# Shaping an antibody against a mycobacterial DUF4333 protein

This site asks a binder to cover nonpolar patches lying beside acidic side chains and exposed backbone, polar groups that are costly to bury without hydrogen-bond partners. It spans a helix, loops and strands of a DUF4333 domain-containing protein from Mycobacteriaceae. None of the antibody Fv designs here has been made or assayed; structures and binding effects alike are predictions.

Target: MVSGGLSVASLALHAGIAQAQAPTVIPEAAAQTIVDVVSESTGFVPTDVECPSGVDAVVGQQFECAVTGPEGPYTAYMQISKVDGTYVEYQITTRRD

Starting Fv: VH: QVQLVQSGAEVKKPGASVKVSCKASGYTFTDYNINWVRQATGQGLEWMGGMIVSSGITGYAQKFQGRVTMTTNTAISTAYMELSSLRSEDTAVYYCVRGEPLEYLNTNSKIDFPWGQGTLVTVSS VL: QSVLTQPPSASGTPGQRVTISCSGSSSNIGGGTVSWYQQLPGTAPKLLIYSNSKRASGVPDRFSGSKSGTSASLAIGGLQSEDEADYYCAAFDYSGDNNRVFGGGTRLTVL

In silico complex, binder last:
């Protein structure tokens, strides 16, 4: 189980006037989740992880992050598996570029 | 059956070196990482470092940098850990442990980190 | 001493629920994930829990893990005599050296 953070792009609670946007994944939090999962599973800490901004935090949402590992570039394929408040879980798979 | 079988116990004098072997079977050796962990008598676990077998890339814990070397012989599916300049506090059981590869990590699968049976290294005068 | 702090001992009786704590910092448990290992007497350690709460292969569901802030907990429900073992928490520490660190271990006695 790994987690990332959420952000809220707009003010909530103005019914019918201002629409609250769905929370988006915080790119740095998703990146840290990848760092933790890779480090725990492989014994090696990635040197850089970059994730996209603007990803809606909804179960089933997919996105890709760029990972720099000891052997060079990899892609982490992310799928959101759980959202509970600011807590997000992912399924993660990786491939060498 | 995945197995990691380590070399037998060793007795060394201070200042010597020891090289522990870890022979892998039941899987494709070059598809995984090998990490090394030790446990002094009556003490907890201590991570020493690891290797990406396919590329030979190593990472060592700072405490052991300069004294530890991790290598492999892929033709016989065997990893090695060599620790030099031994002193009495290096007396411990040394374990090899298989780690997941970065290239094909998949968190949908349950993870298992197979451990070797351990190798006792005793350092005494 | 150990970067991660565990009580040196714990005890329980068969059928009870026991918890073992693991205290760290923002540079390890607080910023990352926790794993737990069981070491039965005379054997190599075995992974019980990874990624805070996921059970490794073959681990019964009476073992569970959790994390809150900079602390983690291993819970063992329905305690059995074969659970008598040493238990270690582990995490990566991201301050400086990026090393995997272990707790000092908790000796669990089943009374």
């Amino acid at each position: 189980m790994v987690s990332g953070g959420l952000s809220v792009a707009s003010l909530a609670l103005h019914a019918g006037i201002a629409q609250a946007q769905a929370p988006t994944v915080i790119p740095e939090a998703a990146a840290q989740t990848i760092v933790d999962v890779v480090s725990e599973s492989t014994g090696f800490v990635p040197t850089d992880v970059e994730c996209p901004s603007g990803v809606d935090a909804v179960v089933g949402q997919q996105f890709e992050c760029a990972v720099t590992g000891p052997e060079g570039p990899y892609t982490a394929y992310m799928q959101i598996s759980k959202v509970d408040g600011t807590y997000v879980e992912y399924q993660i798979t990786t491939r060498r570029d | 059956q995945v197995q990691l079988v380590q070399s037998g116990a060793e007795v060394k004098k201070p200042g010597a070196s020891v090289k522990v072997s870890c022979k892998a079977s039941g899987y494709t050796f070059t598809d995984y990482n090998i990490n090394w962990v030790r446990q002094a008598t009556g003490q907890g676990l201590e991570w020493m470092g690891g290797m990406i077998v396919s590329s030979g890339i190593t990472g060592y814990a700072q405490k052991f940098q300069g004294r530890v070397t991790m290598t492999t012989n892929t033709a016989i599916s065997t990893a090695y850990m060599e620790l030099s300049s031994l002193r009495s506090e290096d007396t411990a059981v040394y374990y090899c442990v298989r780690g997941e590869p970065l290239e094909y990590l998949n968190t949908n699968s349950k993870i298992d980190f197979p451990w070797g049976q351990g190798t006792l290294v005793t350092v005494s005068s | 001493q150990s970067v991660l702090t565990q009580p040196p001992s714990a005890s329980g009786t068969p059928g009870q629920r026991v918890t073992i704590s693991c205290s760290g910092s923002s540079s390890n448990i607080g910023g990352g994930t926790v794993s737990w290992y069981q070491q039965l007497p005379g054997t190599a350690p075995k992974l019980l829990i990874y990624s805070n709460s996921k059970r490794a292969s073959g681990v019964p569901d009476r073992f569970s893990g959790s994390k809150s802030g900079t602390s983690a907990s291993l819970a063992i429900g329905g305690l059995q005599s074969e659970d008598e073992a040493d238990y270690y928490c582990a995490a990566f520490d991201y301050s400086g050296d990026n090393n995997r660190v272990f707790g000092g271990g908790t000796r669990l006695t089943v009374l």

Binder residues are marked HC (heavy chain) or LC (light chain), and unmarked residues are the target's. Numbering is sequential along each chain. Each mutation is made in, and compared with, the best design so far, called the working design.

Design 1. In the HC E103->F variant, the predicted interaction with the target is greatly weakened. The CDR-H3 glutamate rests against the target's R96, whereas phenylalanine leaves no reliable model of the complex. A negative charge may suit this basic neighbor, though without a pose the cause is uncertain.

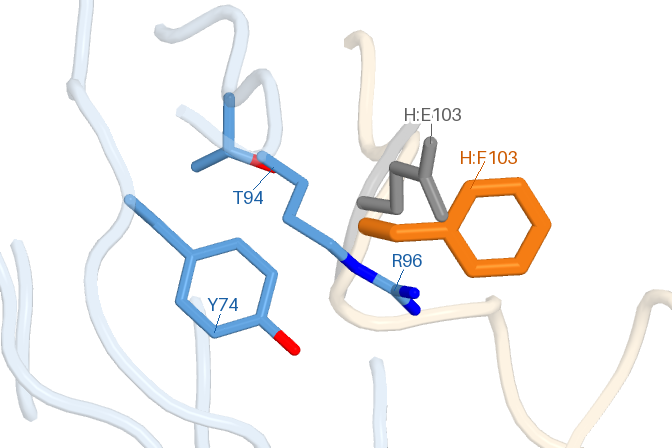
HC E103->F near Y74, T94 and R96, with the old side chain gray, the new one orange and target residues blue. Dashes in these pictures mark polar contacts in a single prediction; the text counts only contacts that most of the models share.

Design 2. HC S55->G in CDR-H2 is predicted to strongly disfavor binding. Serine touches E71 and hydrogen-bonds to it; with glycine, the Fv cannot be placed with confidence. Losing the hydroxyl may deprive the acid of a partner, and glycine may also loosen the loop.

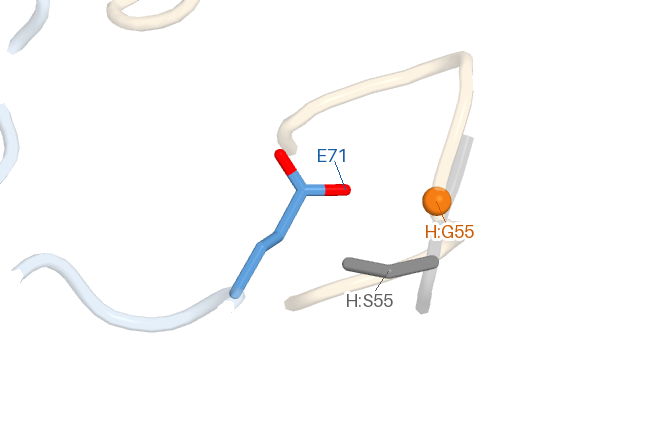
HC S55->G beside target E71.

Design 3. My read on HC I52->V is a probable gain in predicted affinity. Isoleucine covers F44, P70 and E71, while valine, one carbon smaller, keeps F44 and P70. Elsewhere HC W47 meets G43 and HC L102 settles against T94, although LC R100 loses its bond to the E40 backbone. The smaller residue may let the Fv seat better. This becomes the working design.

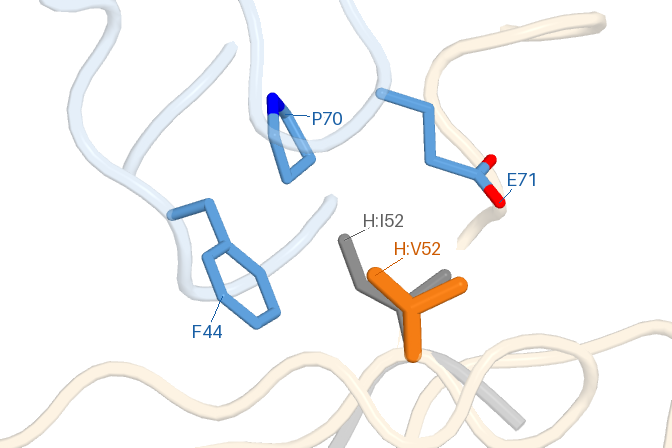
HC I52->V with target F44, P70 and E71.

Design 4. With HC I57->L, the modelled interaction is weakened. Isoleucine lies against P70 and E71, but leucine reaches only P70. The side chains are isomers, so the position of the branch probably matters for fitting this target loop.

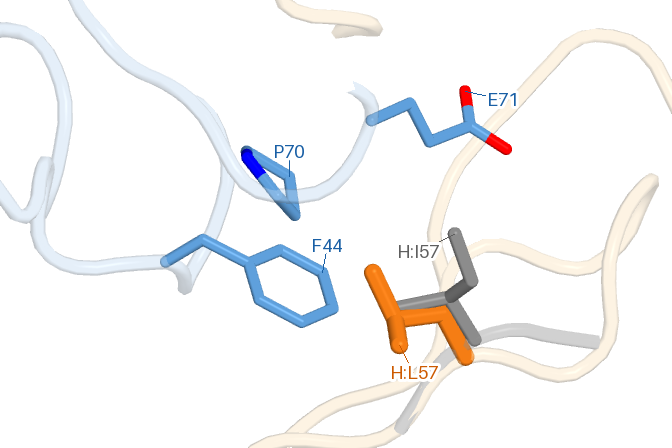
HC I57->L with target F44, P70 and E71.

Design 5. HC L102->F in CDR-H3 is expected to disfavor binding. Leucine nestles among V38, T42, Y74 and T94. The ring extends to F44, P46, G69 and P70 and keeps the backbone bond to T94, but no longer packs there. Light-chain hydrogen bonds to E40 and Y90 also disappear, suggesting that extra bulk here disturbs the fit elsewhere.

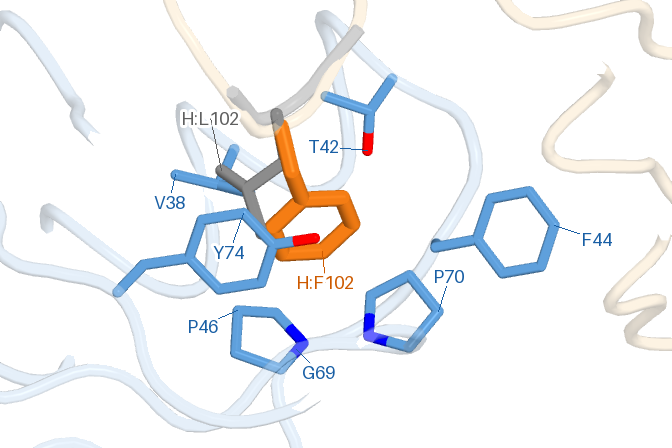
HC L102->F among target V38, T42, F44, P70 and Y74.

Design 6. For LC R100->Y, I read the prediction as a large loss in affinity. Arginine hydrogen-bonds to the D36 backbone and leans on E40, while tyrosine finds no lasting contact. A flexible, positive side chain plausibly suits this acidic helix better than a neutral ring.

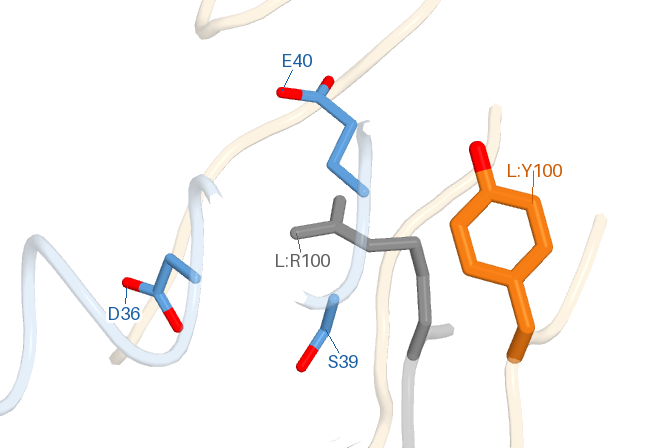
LC R100->Y near target D36, S39 and E40.

Design 7. In the LC F92->W variant, the computed interaction is strengthened. Phenylalanine contacts V35, S39 and V45. Tryptophan trades V35 for G43 and adds a hydrogen bond to the S39 backbone. Its indole offers both a broad nonpolar face and an NH donor, which may explain the gain, though heavy-chain contacts shift too. The mutation joins HC I52->V in the working design.

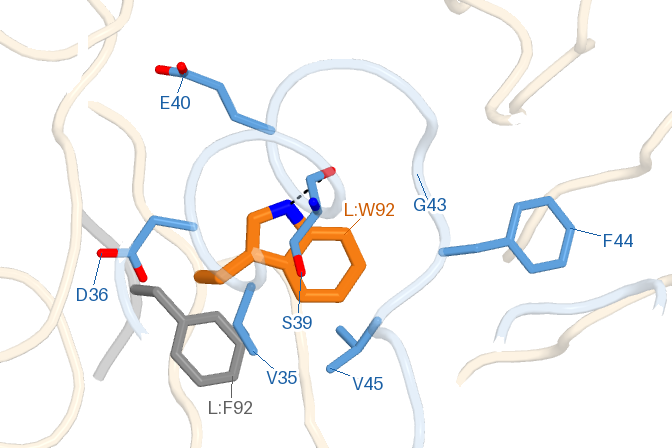
LC F92->W with target V35, S39, G43 and V45.

Design 8. LC Y94->P in CDR-L3 is predicted to disfavor binding. Tyrosine covers V35 and V45 and hydrogen-bonds to D36, whereas proline has no consistent hold on the target. It probably lacks the reach and the polar tip needed to engage the helix.

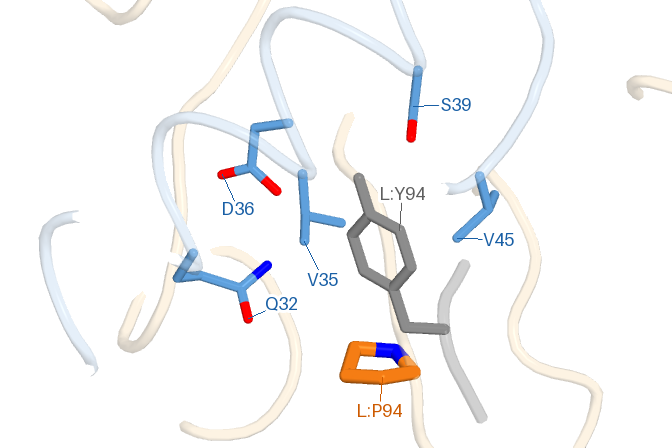
LC Y94->P near target V35, D36 and V45.

Design 9. My read on LC S51->A is a probable loss in computed affinity. Serine hydrogen-bonds to E40 through both its backbone and its side chain. Alanine loses those bonds and only grazes Y87 in a shifted pose, so the hydroxyl may help anchor CDR-L2.

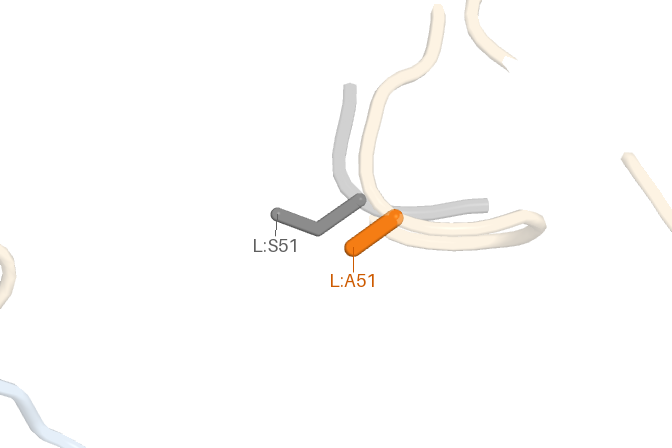
LC S51->A, with the old binder laid onto the new pose and no target residue near enough to draw.

Design 10. With LC Y94->R, the predicted interaction is roughly preserved. Arginine gives up tyrosine's packing against V35 and V45, but forms a salt bridge with D36 and a hydrogen bond to Q32. These appear to compensate, an option proline lacks. The working design keeps tyrosine.

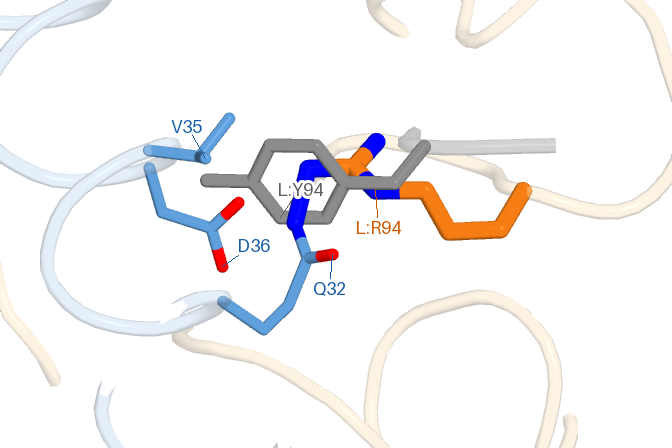
LC Y94->R near target Q32, V35 and D36, with the old binder laid onto the new pose.

Design 11. HC F113->L in CDR-H3 is expected to disfavor binding. Both residues touch S41, so the local contact does not explain the result. Farther away, CDR-H2 loses packing against E71 while the light chain gains hydrogen bonds to the helix; perhaps the ring helps set the Fv's orientation.

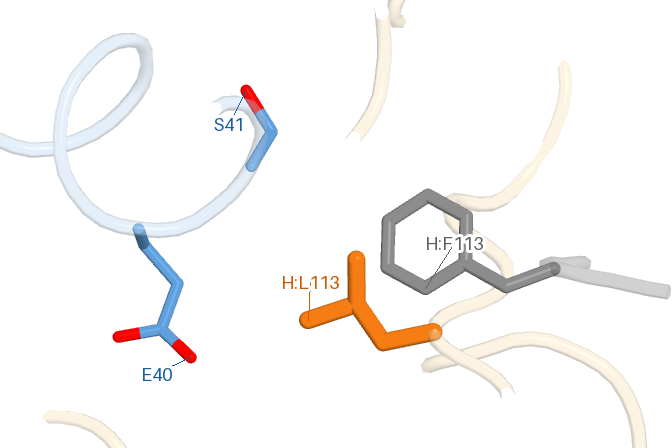
HC F113->L beside target E40 and S41.

Design 12. For HC L105->Y, the prediction points to a large loss in affinity. Leucine tucks against V38 and T94 while its backbone pairs with that of T94. Tyrosine yields no trustworthy pose, possibly because the ring cannot fit between helix and strand with that pairing intact.

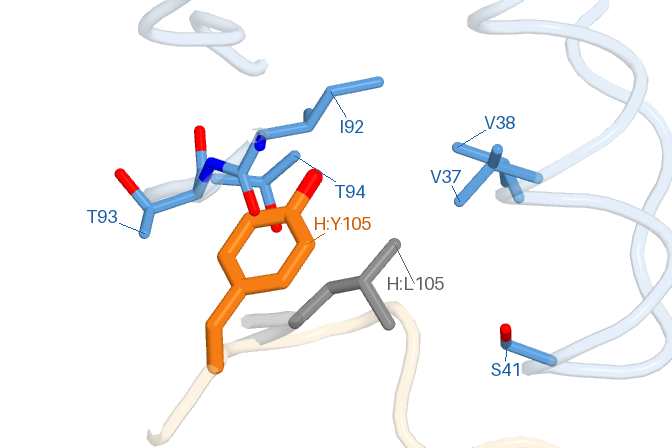
HC L105->Y laid onto the earlier design's pose, near target V38, S41, I92 and T94.

Design 13. In the HC T58->M variant, the modelled interaction is weakened. Threonine and methionine each merely brush F44, and the contacts offer no explanation.

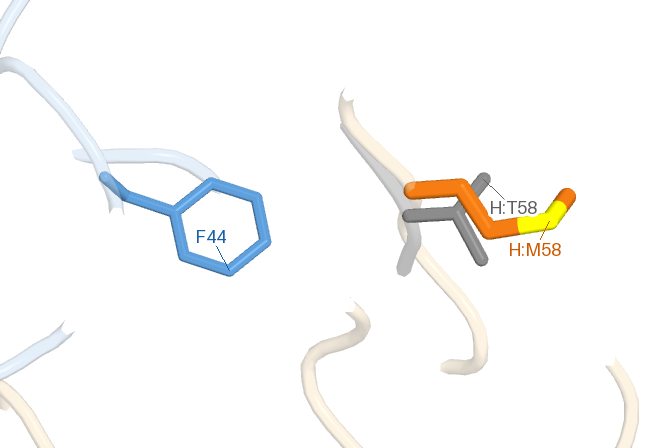
HC T58->M near target F44.

Design 14. LC T33->K in CDR-L1 is predicted to strongly disfavor binding. Threonine sits against D36 and hydrogen-bonds to E40; with lysine, no dependable complex emerges. Although a positive charge complements these acids, the space may be too tight for so long a side chain.

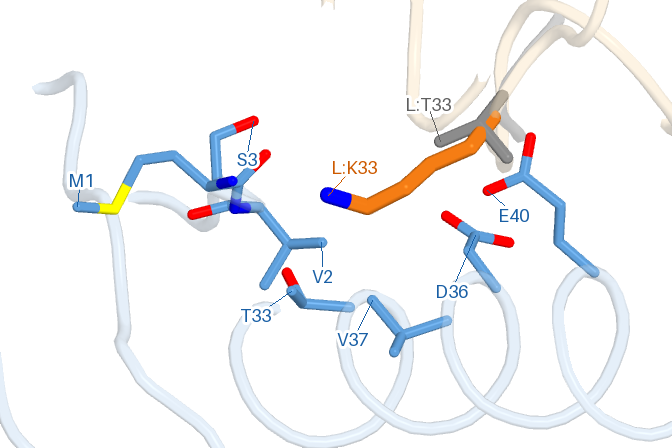
LC T33->K laid onto the earlier design's pose, near target D36, V37 and E40.

Design 15. My read on HC P101->S is a probable gain in predicted affinity. Either residue only skims T42, and nearby HC L105 loses a hydrogen bond to T94 while HC T107 loses packing against I92. The contacts therefore do not account for the gain, though removing proline's constraint might ease strain in CDR-H3. The mutation enters the working design.

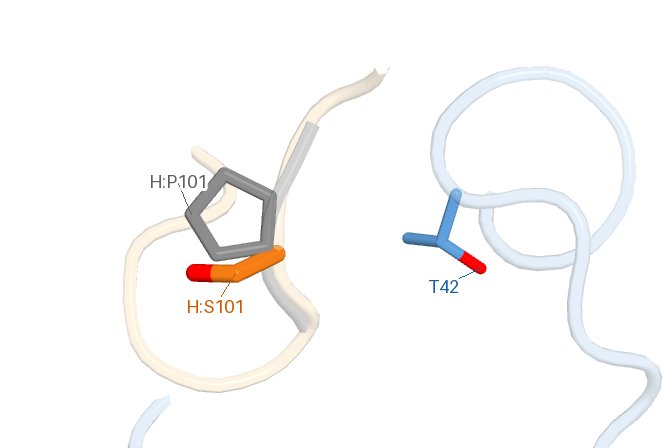
HC P101->S near target T42.

Design 16. With LC G31->R, the computed interaction is essentially preserved. Glycine's backbone hydrogen bond to Q32 gives way to arginine packing against the same residue, apparently an even exchange. Glycine stays.

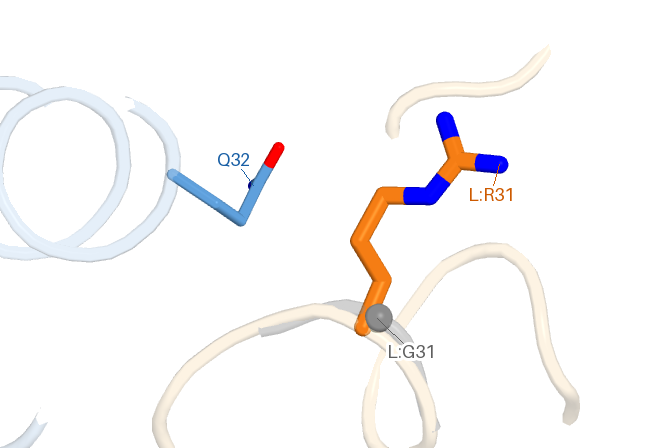
LC G31->R beside target Q32.

Design 17. HC T107->N in CDR-H3 has a roughly neutral predicted influence on binding. Both residues hydrogen-bond to the I92 backbone through main chain and side chain. Asparagine adds a bond to the Y90 backbone and packs against Q91 and I92 without clear benefit, so the shared strand pairing may be what counts. Threonine stays.

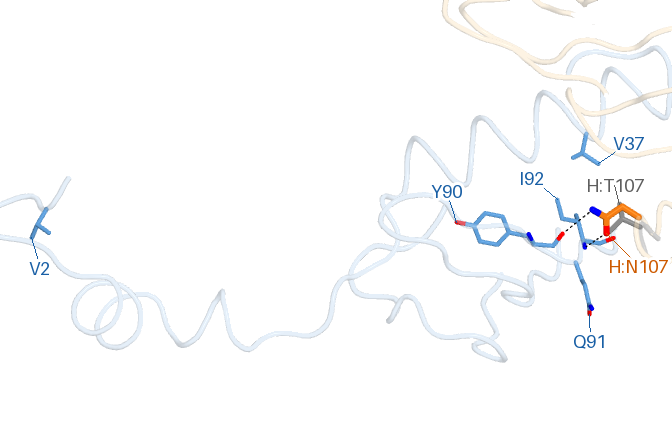
HC T107->N with target Y90, Q91 and I92.

The best design overall is design 15, which combines HC I52->V, LC F92->W and HC P101->S and is predicted to bind far better than the starting Fv.

Final Fv: VH: QVQLVQSGAEVKKPGASVKVSCKASGYTFTDYNINWVRQATGQGLEWMGGMVVSSGITGYAQKFQGRVTMTTNTAISTAYMELSSLRSEDTAVYYCVRGESLEYLNTNSKIDFPWGQGTLVTVSS VL: QSVLTQPPSASGTPGQRVTISCSGSSSNIGGGTVSWYQQLPGTAPKLLIYSNSKRASGVPDRFSGSKSGTSASLAIGGLQSEDEADYYCAAWDYSGDNNRVFGGGTRLTVL

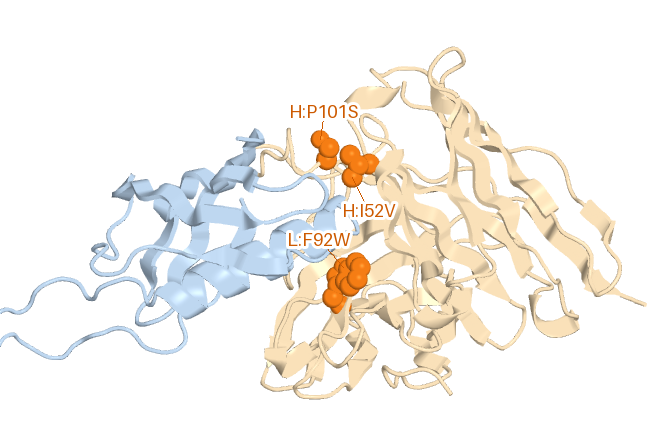
The final complex, with the target pale blue, the binder pale orange and the side chains that differ from the start as orange spheres.

For this target, the predictions favor a CDR-H3 that pairs its backbone with I92 and T94, through HC T107 and HC L105. They prefer leucines at HC 102 and HC 105 against V38, and glutamate at HC 103 beside R96, over the aromatic replacements tried. In the same loop, serine does better than proline at HC 101, and phenylalanine better than leucine at HC 113. Around P70 and E71, they favor the beta-branched HC V52 and HC I57 with a hydroxyl at HC 55.

Along the acidic helix, the predictions favor small hydroxyl residues at LC 33 and LC 51, arginine at LC 100, tryptophan at LC 92, and a long side chain at LC 94 that can bond to D36, either tyrosine or arginine. They argue against stripping hydroxyl partners from E40 and E71, placing lysine at LC 33 for its charge alone, or enlarging a side chain simply to touch more of the target.